# Designing a nanobody against UreE

The nanobody covers a patch of β-strands and adjoining loops on the urease accessory protein UreE from Alphaproteobacteria. This surface mixes exposed backbone with hydrophobic and charged side chains.

Target sequence: MMITLEFEARFLRRKRMLTDCGLPFIVDLPETVSLDAGDAFLLDDGRRVIVRAAAEPVVEIRHKNLAKIAWHIGNRHTPCEIRQDYLVIRRDHVLEDLLVRLGTTLAIAEAPFNPEGGAYGVGRTHGHAH

Starting nanobody, numbered sequentially: EVQLVESGGGLVQPGGSLRLSCTTSTSLSSISRVGWYRQAPGKQRELVASISSLGPTYYADSMKGRFTISRDNARNTVFLEMNNLTTEDTAVYYCNAKIFKARGPSYDYWGQGTQVTVSS

Computed backbone of the complex, before any changes:
């Protein structure tokens, strides 16, 4: 079974959920977990629910000095996906205005958002907690 | 219960390469993530790389470009290819398997580890 979730919806502790096909299930965890695309939940009945990243409004950010731009984004604790030649954030008109003033080129897209596990990735059970 | 058996460790010269293997006692499709961790003497255990049940991978920043994690579902085996090794890579390498539950704490399984020593 599959569940397709935008980034904000992939932070879970206690919630009633629906799979993509409409099957209800409950998430009830001892602490908040940040899910990655490809993660699977084991249900009490032995069935598995696999997480997919939904396409959502994002901004692709290009600049000759991406490291400098990533530093500014990280300083604001904004989740950021790092690609080979551009960065990605979710739409944020305040931060987008700042990025334009820093000389970036912005492109709006609908795409899955899978940010780096930096400051906002703390607390995931994946790797970062061990 | 999931049992994990690591192999492929050993002594290698700087600049060399090794491939670590982690064989699981259950199907890889039933495991949410398989990861490689390492622990050097006097240091905390740290994540090296992980691979999820659908195939997406994650690498610690210091390992990007040198290490590659992959899986062979038919053999229930996850590999870590380590290239351009330095003495800083000397550690015991552990395989880890996580099964995320929708309710309650995750299952978390560890192997016994395999020693990697990089020295001339």
């Amino acid at each position: 079974m599959m569940i397709t979730l935008e980034f904000e919806a992939r932070f879970l502790r206690r919630k009633r959920m629906l799979t993509d096909c409409g099957l209800p299930f409950i998430v009830d965890l001892p602490e908040t977990v940040s899910l990655d695309a490809g993660d699977a939940f084991l249900l009490d009945d032995g069935r598995r629910v696999i997480v997919r990243a939904a396409a959502e409004p994002v901004v692709e950010i290009r600049h000759k000095n991406l490291a400098k731009i990533a530093w500014h984004i990280g300083n604001r604790h904004t989740p950021c996906e790092i690609r080979q030649d551009y960065l990605v954030i979710r739409r944020d008109h305040v931060l987008e205005d700042l990025l334009v003033r820093l000389g970036t080129t912005l492109a709006i897209a609908e795409a899955p958002f899978n940010p780096e596990g930096g400051a906002y990735g703390v607390g995931r059970t994946h790797g970062h907690a061990h | 219960e999931v049992q994990l058996v690591e192999s492929g460790g050993g002594l290698v010269q700087p600049g060399g390469s090794l491939r670590l293997s982690c064989t699981t006692s259950t199907s890889l499709s039933s495991i949410s993530r398989v990861g490689w961790y390492r622990q050097a003497p006097g240091k905390q255990r740290e994540l090296v790389a992980s691979i999820s049940s659908l195939g997406p991978t994650y690498y610690a920043d210091s390992m990007k470009g040198r290490f590659t994690i992959s899986r062979d579902n038919a053999r229930n085996t996850v590999f870590l290819e380590m290239n351009n090794l330095t003495t800083e890579d000397t550690a015991v390498y552990y395989c880890n398997a996580k099964i995320f539950k929708a309710r309650g704490p995750s299952y978390d399984y560890w192997g016994q580890g395999t020693q990697v020593t990089v020295s001339s």

All structures and binding outcomes here are computed rather than measured.

Initially, the binder's CDR1 reaches target Asp36, Asp39, Ala40 and Arg48, while CDR2 covers target Gly38 and Ile50. CDR3 pairs its backbone with those of target Asp28 and Leu42. Mutations are always in the binder, and are kept only when a candidate beats the running best.

1. For binding to UreE, K98F is predicted to be detrimental. Binder Lys98 in CDR3 has no steady target contact, yet with phenylalanine there the complex cannot be modelled reliably. Direct contacts do not explain the loss.

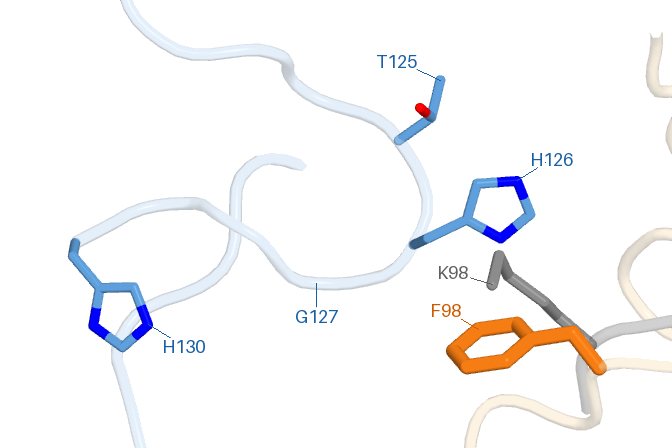
K98F near target Thr125, His126 and His130, with the old side chain gray, the new one orange and target residues blue. The close-ups each come from a single predicted structure, whose polar contacts are dashed; the description keeps to bonds found in a majority of the models.

2. With S29D+P56I+F100I, predicted binding rises, and this candidate becomes the running best. Binder Ser29 and Pro56 only graze the target, whereas Asp29 rests against target Arg48 and hydrogen-bonds to it through its own backbone, and Ile56 meets target Ala37. Binder Ile100 retains phenylalanine's contacts with target Asp39 and Leu42 and adds the hydrophobic Leu35 and Phe41. Better packing may outweigh losses elsewhere, including binder Arg103's salt bridge to target Asp44, but no single mutation can be credited.

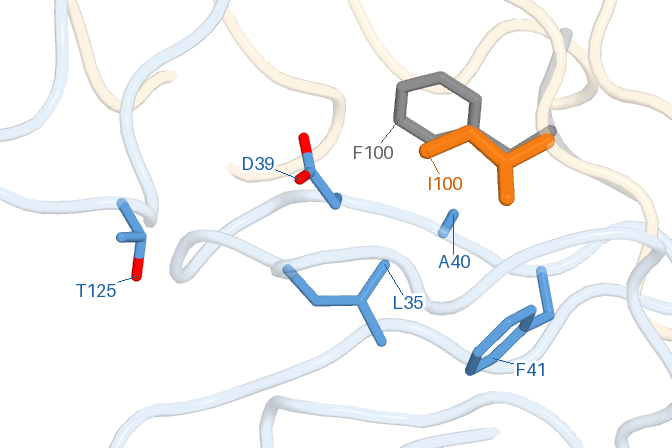
F100I beside target Leu35, Asp39 and Phe41.

3. The S32T candidate is expected to bind less strongly than the running best. In CDR1, threonine keeps serine's hydrogen bond to the backbone of target Ala40 and also touches Asp39. The pose shifts, however, and binder Ser53 loses a hydrogen bond to target Gly38, suggesting that the extra methyl group crowds the site.

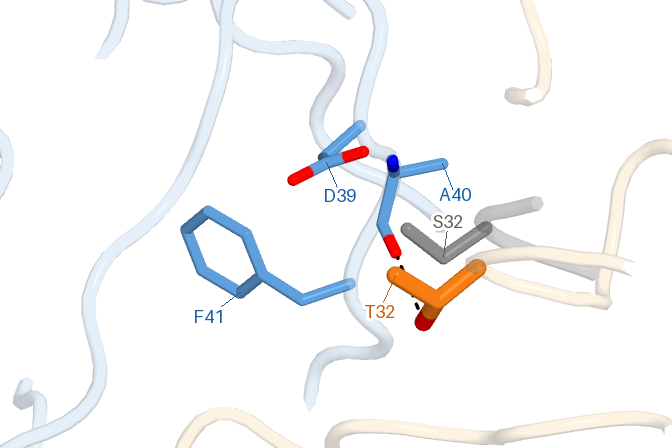
S32T beside target Asp39, Ala40 and Phe41.

4. If tested, S53N+A102V+R103F should come out far behind the running best. Beforehand, binder Ser53 bonds to target Gly38, binder Ala102 pairs with target Asp28 and Leu42, and binder Arg103 lies on target Ile26 and Asp28. Afterwards, no dependable pose emerges. Bulkier residues at 53 and 102 may obstruct the close approach that backbone pairing requires.

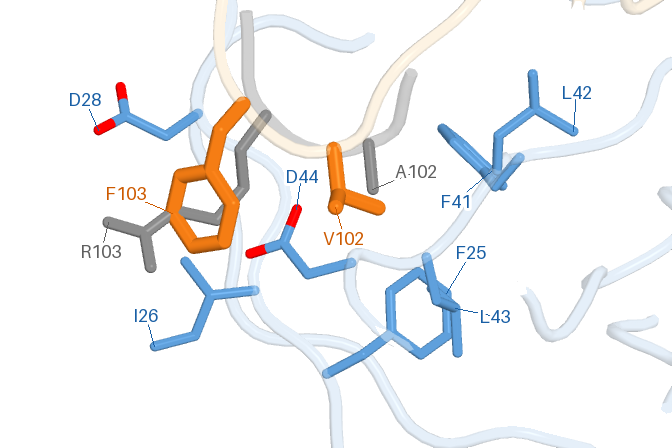
A102V+R103F near target Ile26, Asp28, Phe41 and Leu42.

5. As far as predicted binding goes, S52N is neutral. Both serine and asparagine at this CDR2 position touch target Gly38. Asparagine adds a hydrogen bond to the backbone of target Ala37, while binder Ile100 loses contact with target Asp39. An added bond need not yield a net gain, and Ser52 stays.

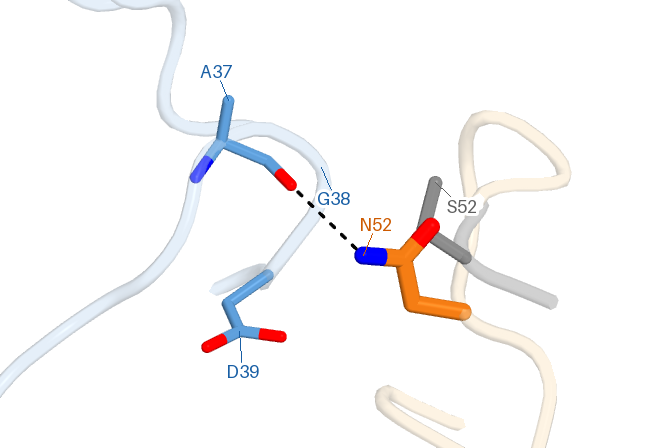
S52N beside target Ala37, Gly38 and Asp39.

6. Given I56P+Y58D+D108N, computed binding drops. Restoring proline at 56 removes the packing against target Ala37. Binder position 58 loses a glancing contact with target Tyr120, and 108 has no steady contact either way. The lost packing is a plausible cause, though it is not isolated.

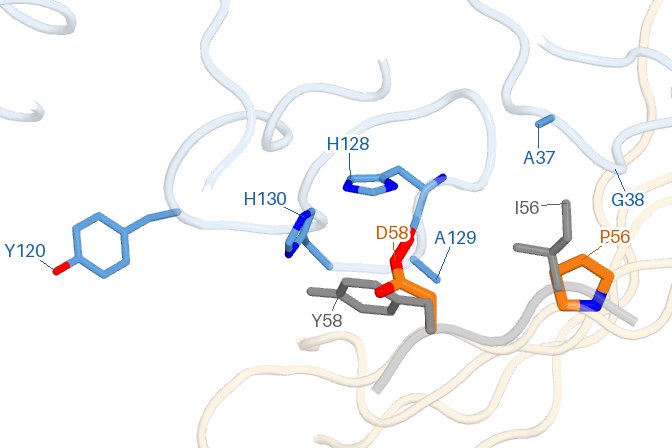
I56P+Y58D near target Ala37, Gly38 and Tyr120.

7. The I99P candidate is predicted to bind far less strongly than the running best. Binder Ile99 lies against target Leu42, and the proline variant cannot be placed with confidence. Proline restricts backbone geometry, so it may distort the stretch of CDR3 that pairs with the target strand.

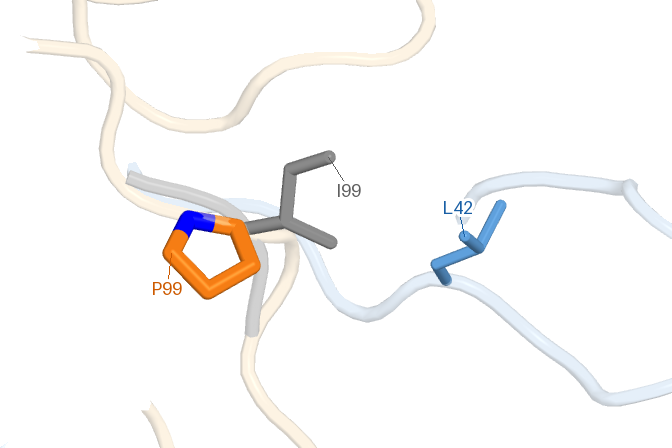
I99P laid onto the earlier design's pose, beside target Leu42.

8. S32T+L54F+K101N should finish far behind the running best. In that design, binder Ser32 bonds to target Ala40, binder Leu54 fits against target Gly38 and Ile50, and binder Lys101 skims the surface. The variant has no convincing pose. S32T is unfavorable alone, but the shares of the other mutations are unknown.

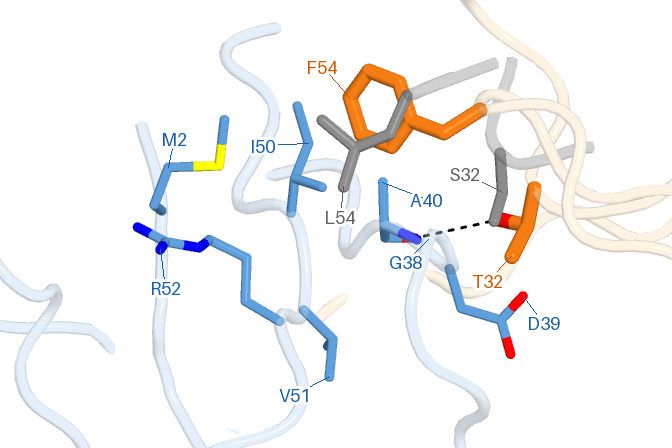
S32T+L54F near target Gly38, Ala40 and Ile50.

9. For modelled binding, S32I+S53W+K98N is severely detrimental. Binder Ser32 and Ser53 hydrogen-bond to the target backbone at Ala40 and Gly38, while binder Lys98 has no steady partner. The variant's placement is uncertain, plausibly because large hydrophobic groups cannot fit where the small hydroxyls sit.

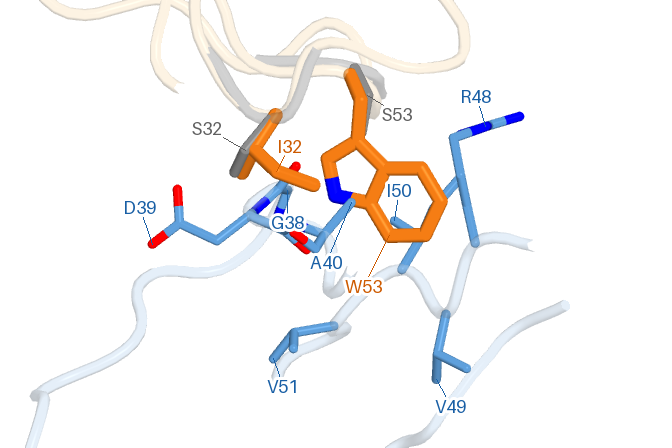
S32I+S53W laid onto the earlier design's pose, near target Gly38, Ala40 and Ile50.

10. With P105S, predicted binding rises, making this the running best. Proline in CDR3 only brushes target Pro30, whereas serine settles against it. Binder Lys101 gains packing against target Leu42, although binder Ile100 and Arg103 shed some contacts. Removing the ring may let the loop seat more comfortably.

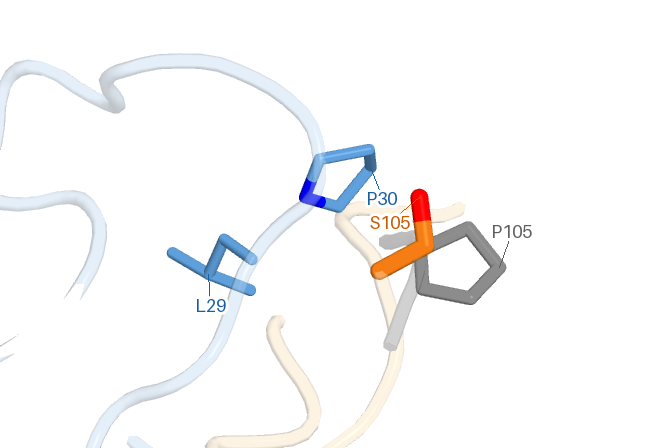
P105S beside target Leu29 and Pro30.

11. The K98Y+K101L+R103D candidate is expected to bind much less strongly than the running best. Binder Lys101 and Arg103 normally lie against target Leu42 and Ile26, but the variant yields no reliable complex. Removing positive charges and adding a carboxylate near target Asp28 and Asp44 may be unfavorable, as may replacing binder Lys98 again.

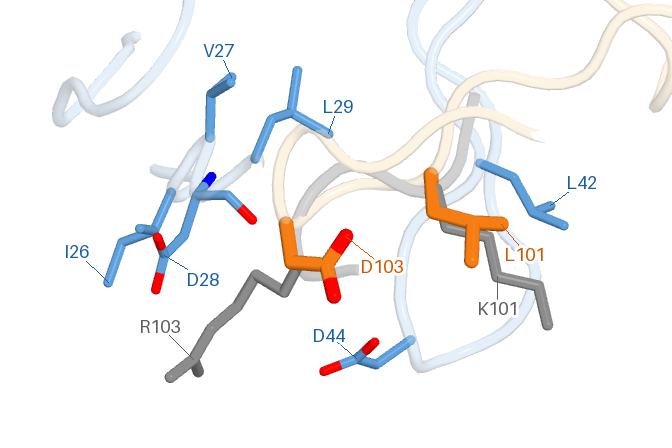
K101L+R103D laid onto the earlier design's pose, near target Ile26, Asp28, Leu42 and Asp44.

12. If tested, K101D+S105F+Y107V should fall far behind the running best. It replaces the binder residues at 101 and 105 that touch target Leu42 and Pro30, plus a tyrosine with no steady contact, and leaves the pose unresolved. Repulsion from target Asp28 or crowding at Pro30 could contribute.

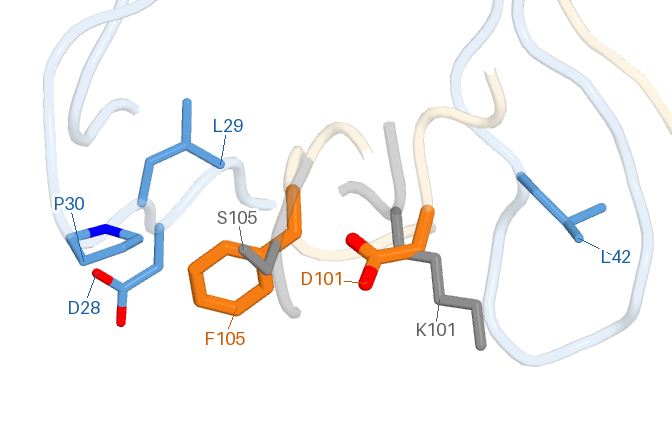
K101D+S105F near target Asp28, Pro30 and Leu42.

13. In predicted binding, L54Y+I100Y+S106N is strongly detrimental. Binder Tyr54 adds contact with target Met2, binder Tyr100 trades target Phe41 for Val33, Leu35 and Asp39, and binder position 106 loses its faint contacts. The pose shifts, separating binder Asp29 from its salt-bridge partner, target Arg48, and binder Ser105 from target Pro30. The larger rings may gain local contacts at the expense of overall fit.

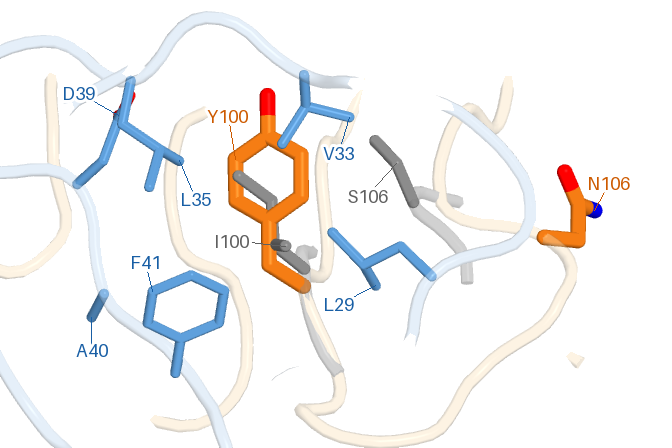
I100Y+S106N near target Val33, Leu35, Asp39 and Phe41.

14. Given S105L, computed binding drops sharply. Leucine still touches target Pro30, but in CDR1, Asp29 loses its salt bridge to target Arg48 and Ser32 its hydrogen bond to target Asp39. A regained salt bridge between binder Arg103 and target Asp44 does not compensate. Bulk at 105 seems to disturb distant parts of the interface.

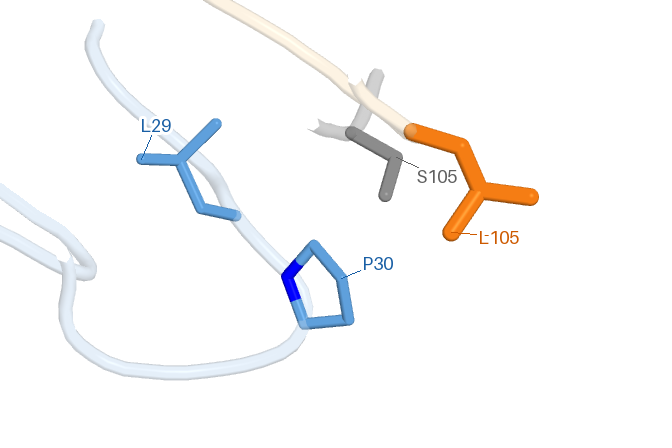
S105L beside target Leu29 and Pro30.

15. The R33K+S53K+S105N candidate is predicted to bind far less strongly than the running best. Binder Lys33 keeps the salt bridge to target Asp39 and adds Asp36. Binder Lys53, however, gives up the bonds to target Gly38, touching Ile50 and bringing positive charge near Arg48, while binder Asn105 scarcely reaches target Pro30. Repulsion and the lost salt bridge from binder Asp29 to target Arg48 probably contribute.

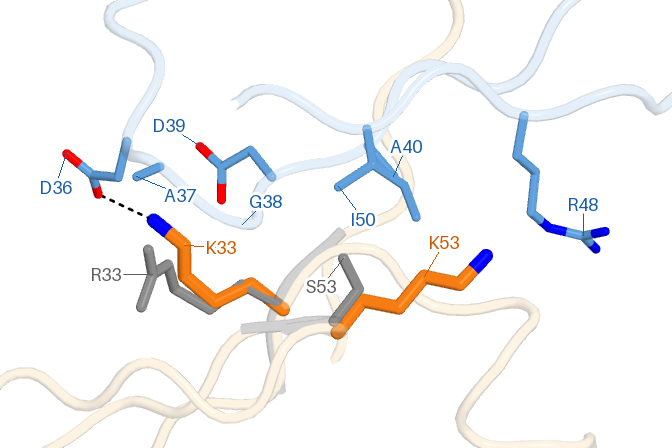
R33K+S53K near target Asp36, Gly38, Asp39 and Arg48.

The best design overall carries S29D+P56I+F100I+P105S. Its predicted binding is far better than that of the starting nanobody, and its interface is modelled with moderate confidence.

Final sequence: EVQLVESGGGLVQPGGSLRLSCTTSTSLDSISRVGWYRQAPGKQRELVASISSLGITYYADSMKGRFTISRDNARNTVFLEMNNLTTEDTAVYYCNAKIIKARGSSYDYWGQGTQVTVSS

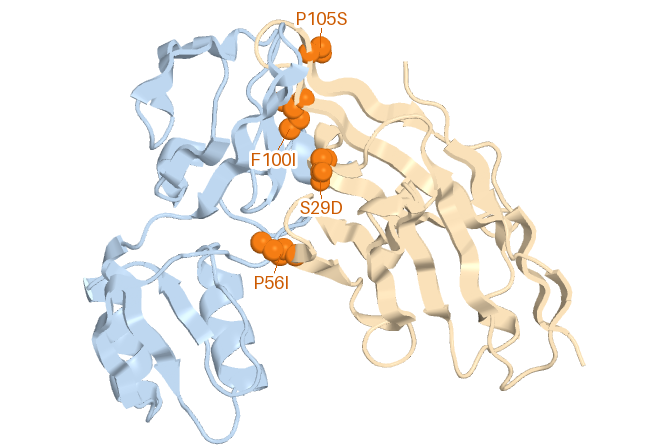
The final complex, with the target pale blue, the binder pale orange and side chains that differ from the start as orange spheres.

Against this target, the predictions favor a binder that pairs closely with exposed backbone: Ser32 with target Ala40, Ser53 with target Gly38, and Ile100, Ala102 and Gly104 with target Leu42 and Asp28. They favor small side chains at binder positions 32 and 105, and probably 53 and 102. Aliphatic residues at 54, 56, 99 and 100 suit target Ile50, Ala37, Leu42 and Phe41, respectively, while binder Asp29 and Arg33 complement target Arg48 and Asp39.

The predictions disfavor threonine at 32, phenylalanine at 98, proline at 99 and leucine at 105. Less certainly, because the mutations come in groups, they also disfavor aromatic rings at 54 and 100, lysine at 53, and acidic residues at 101 and 103.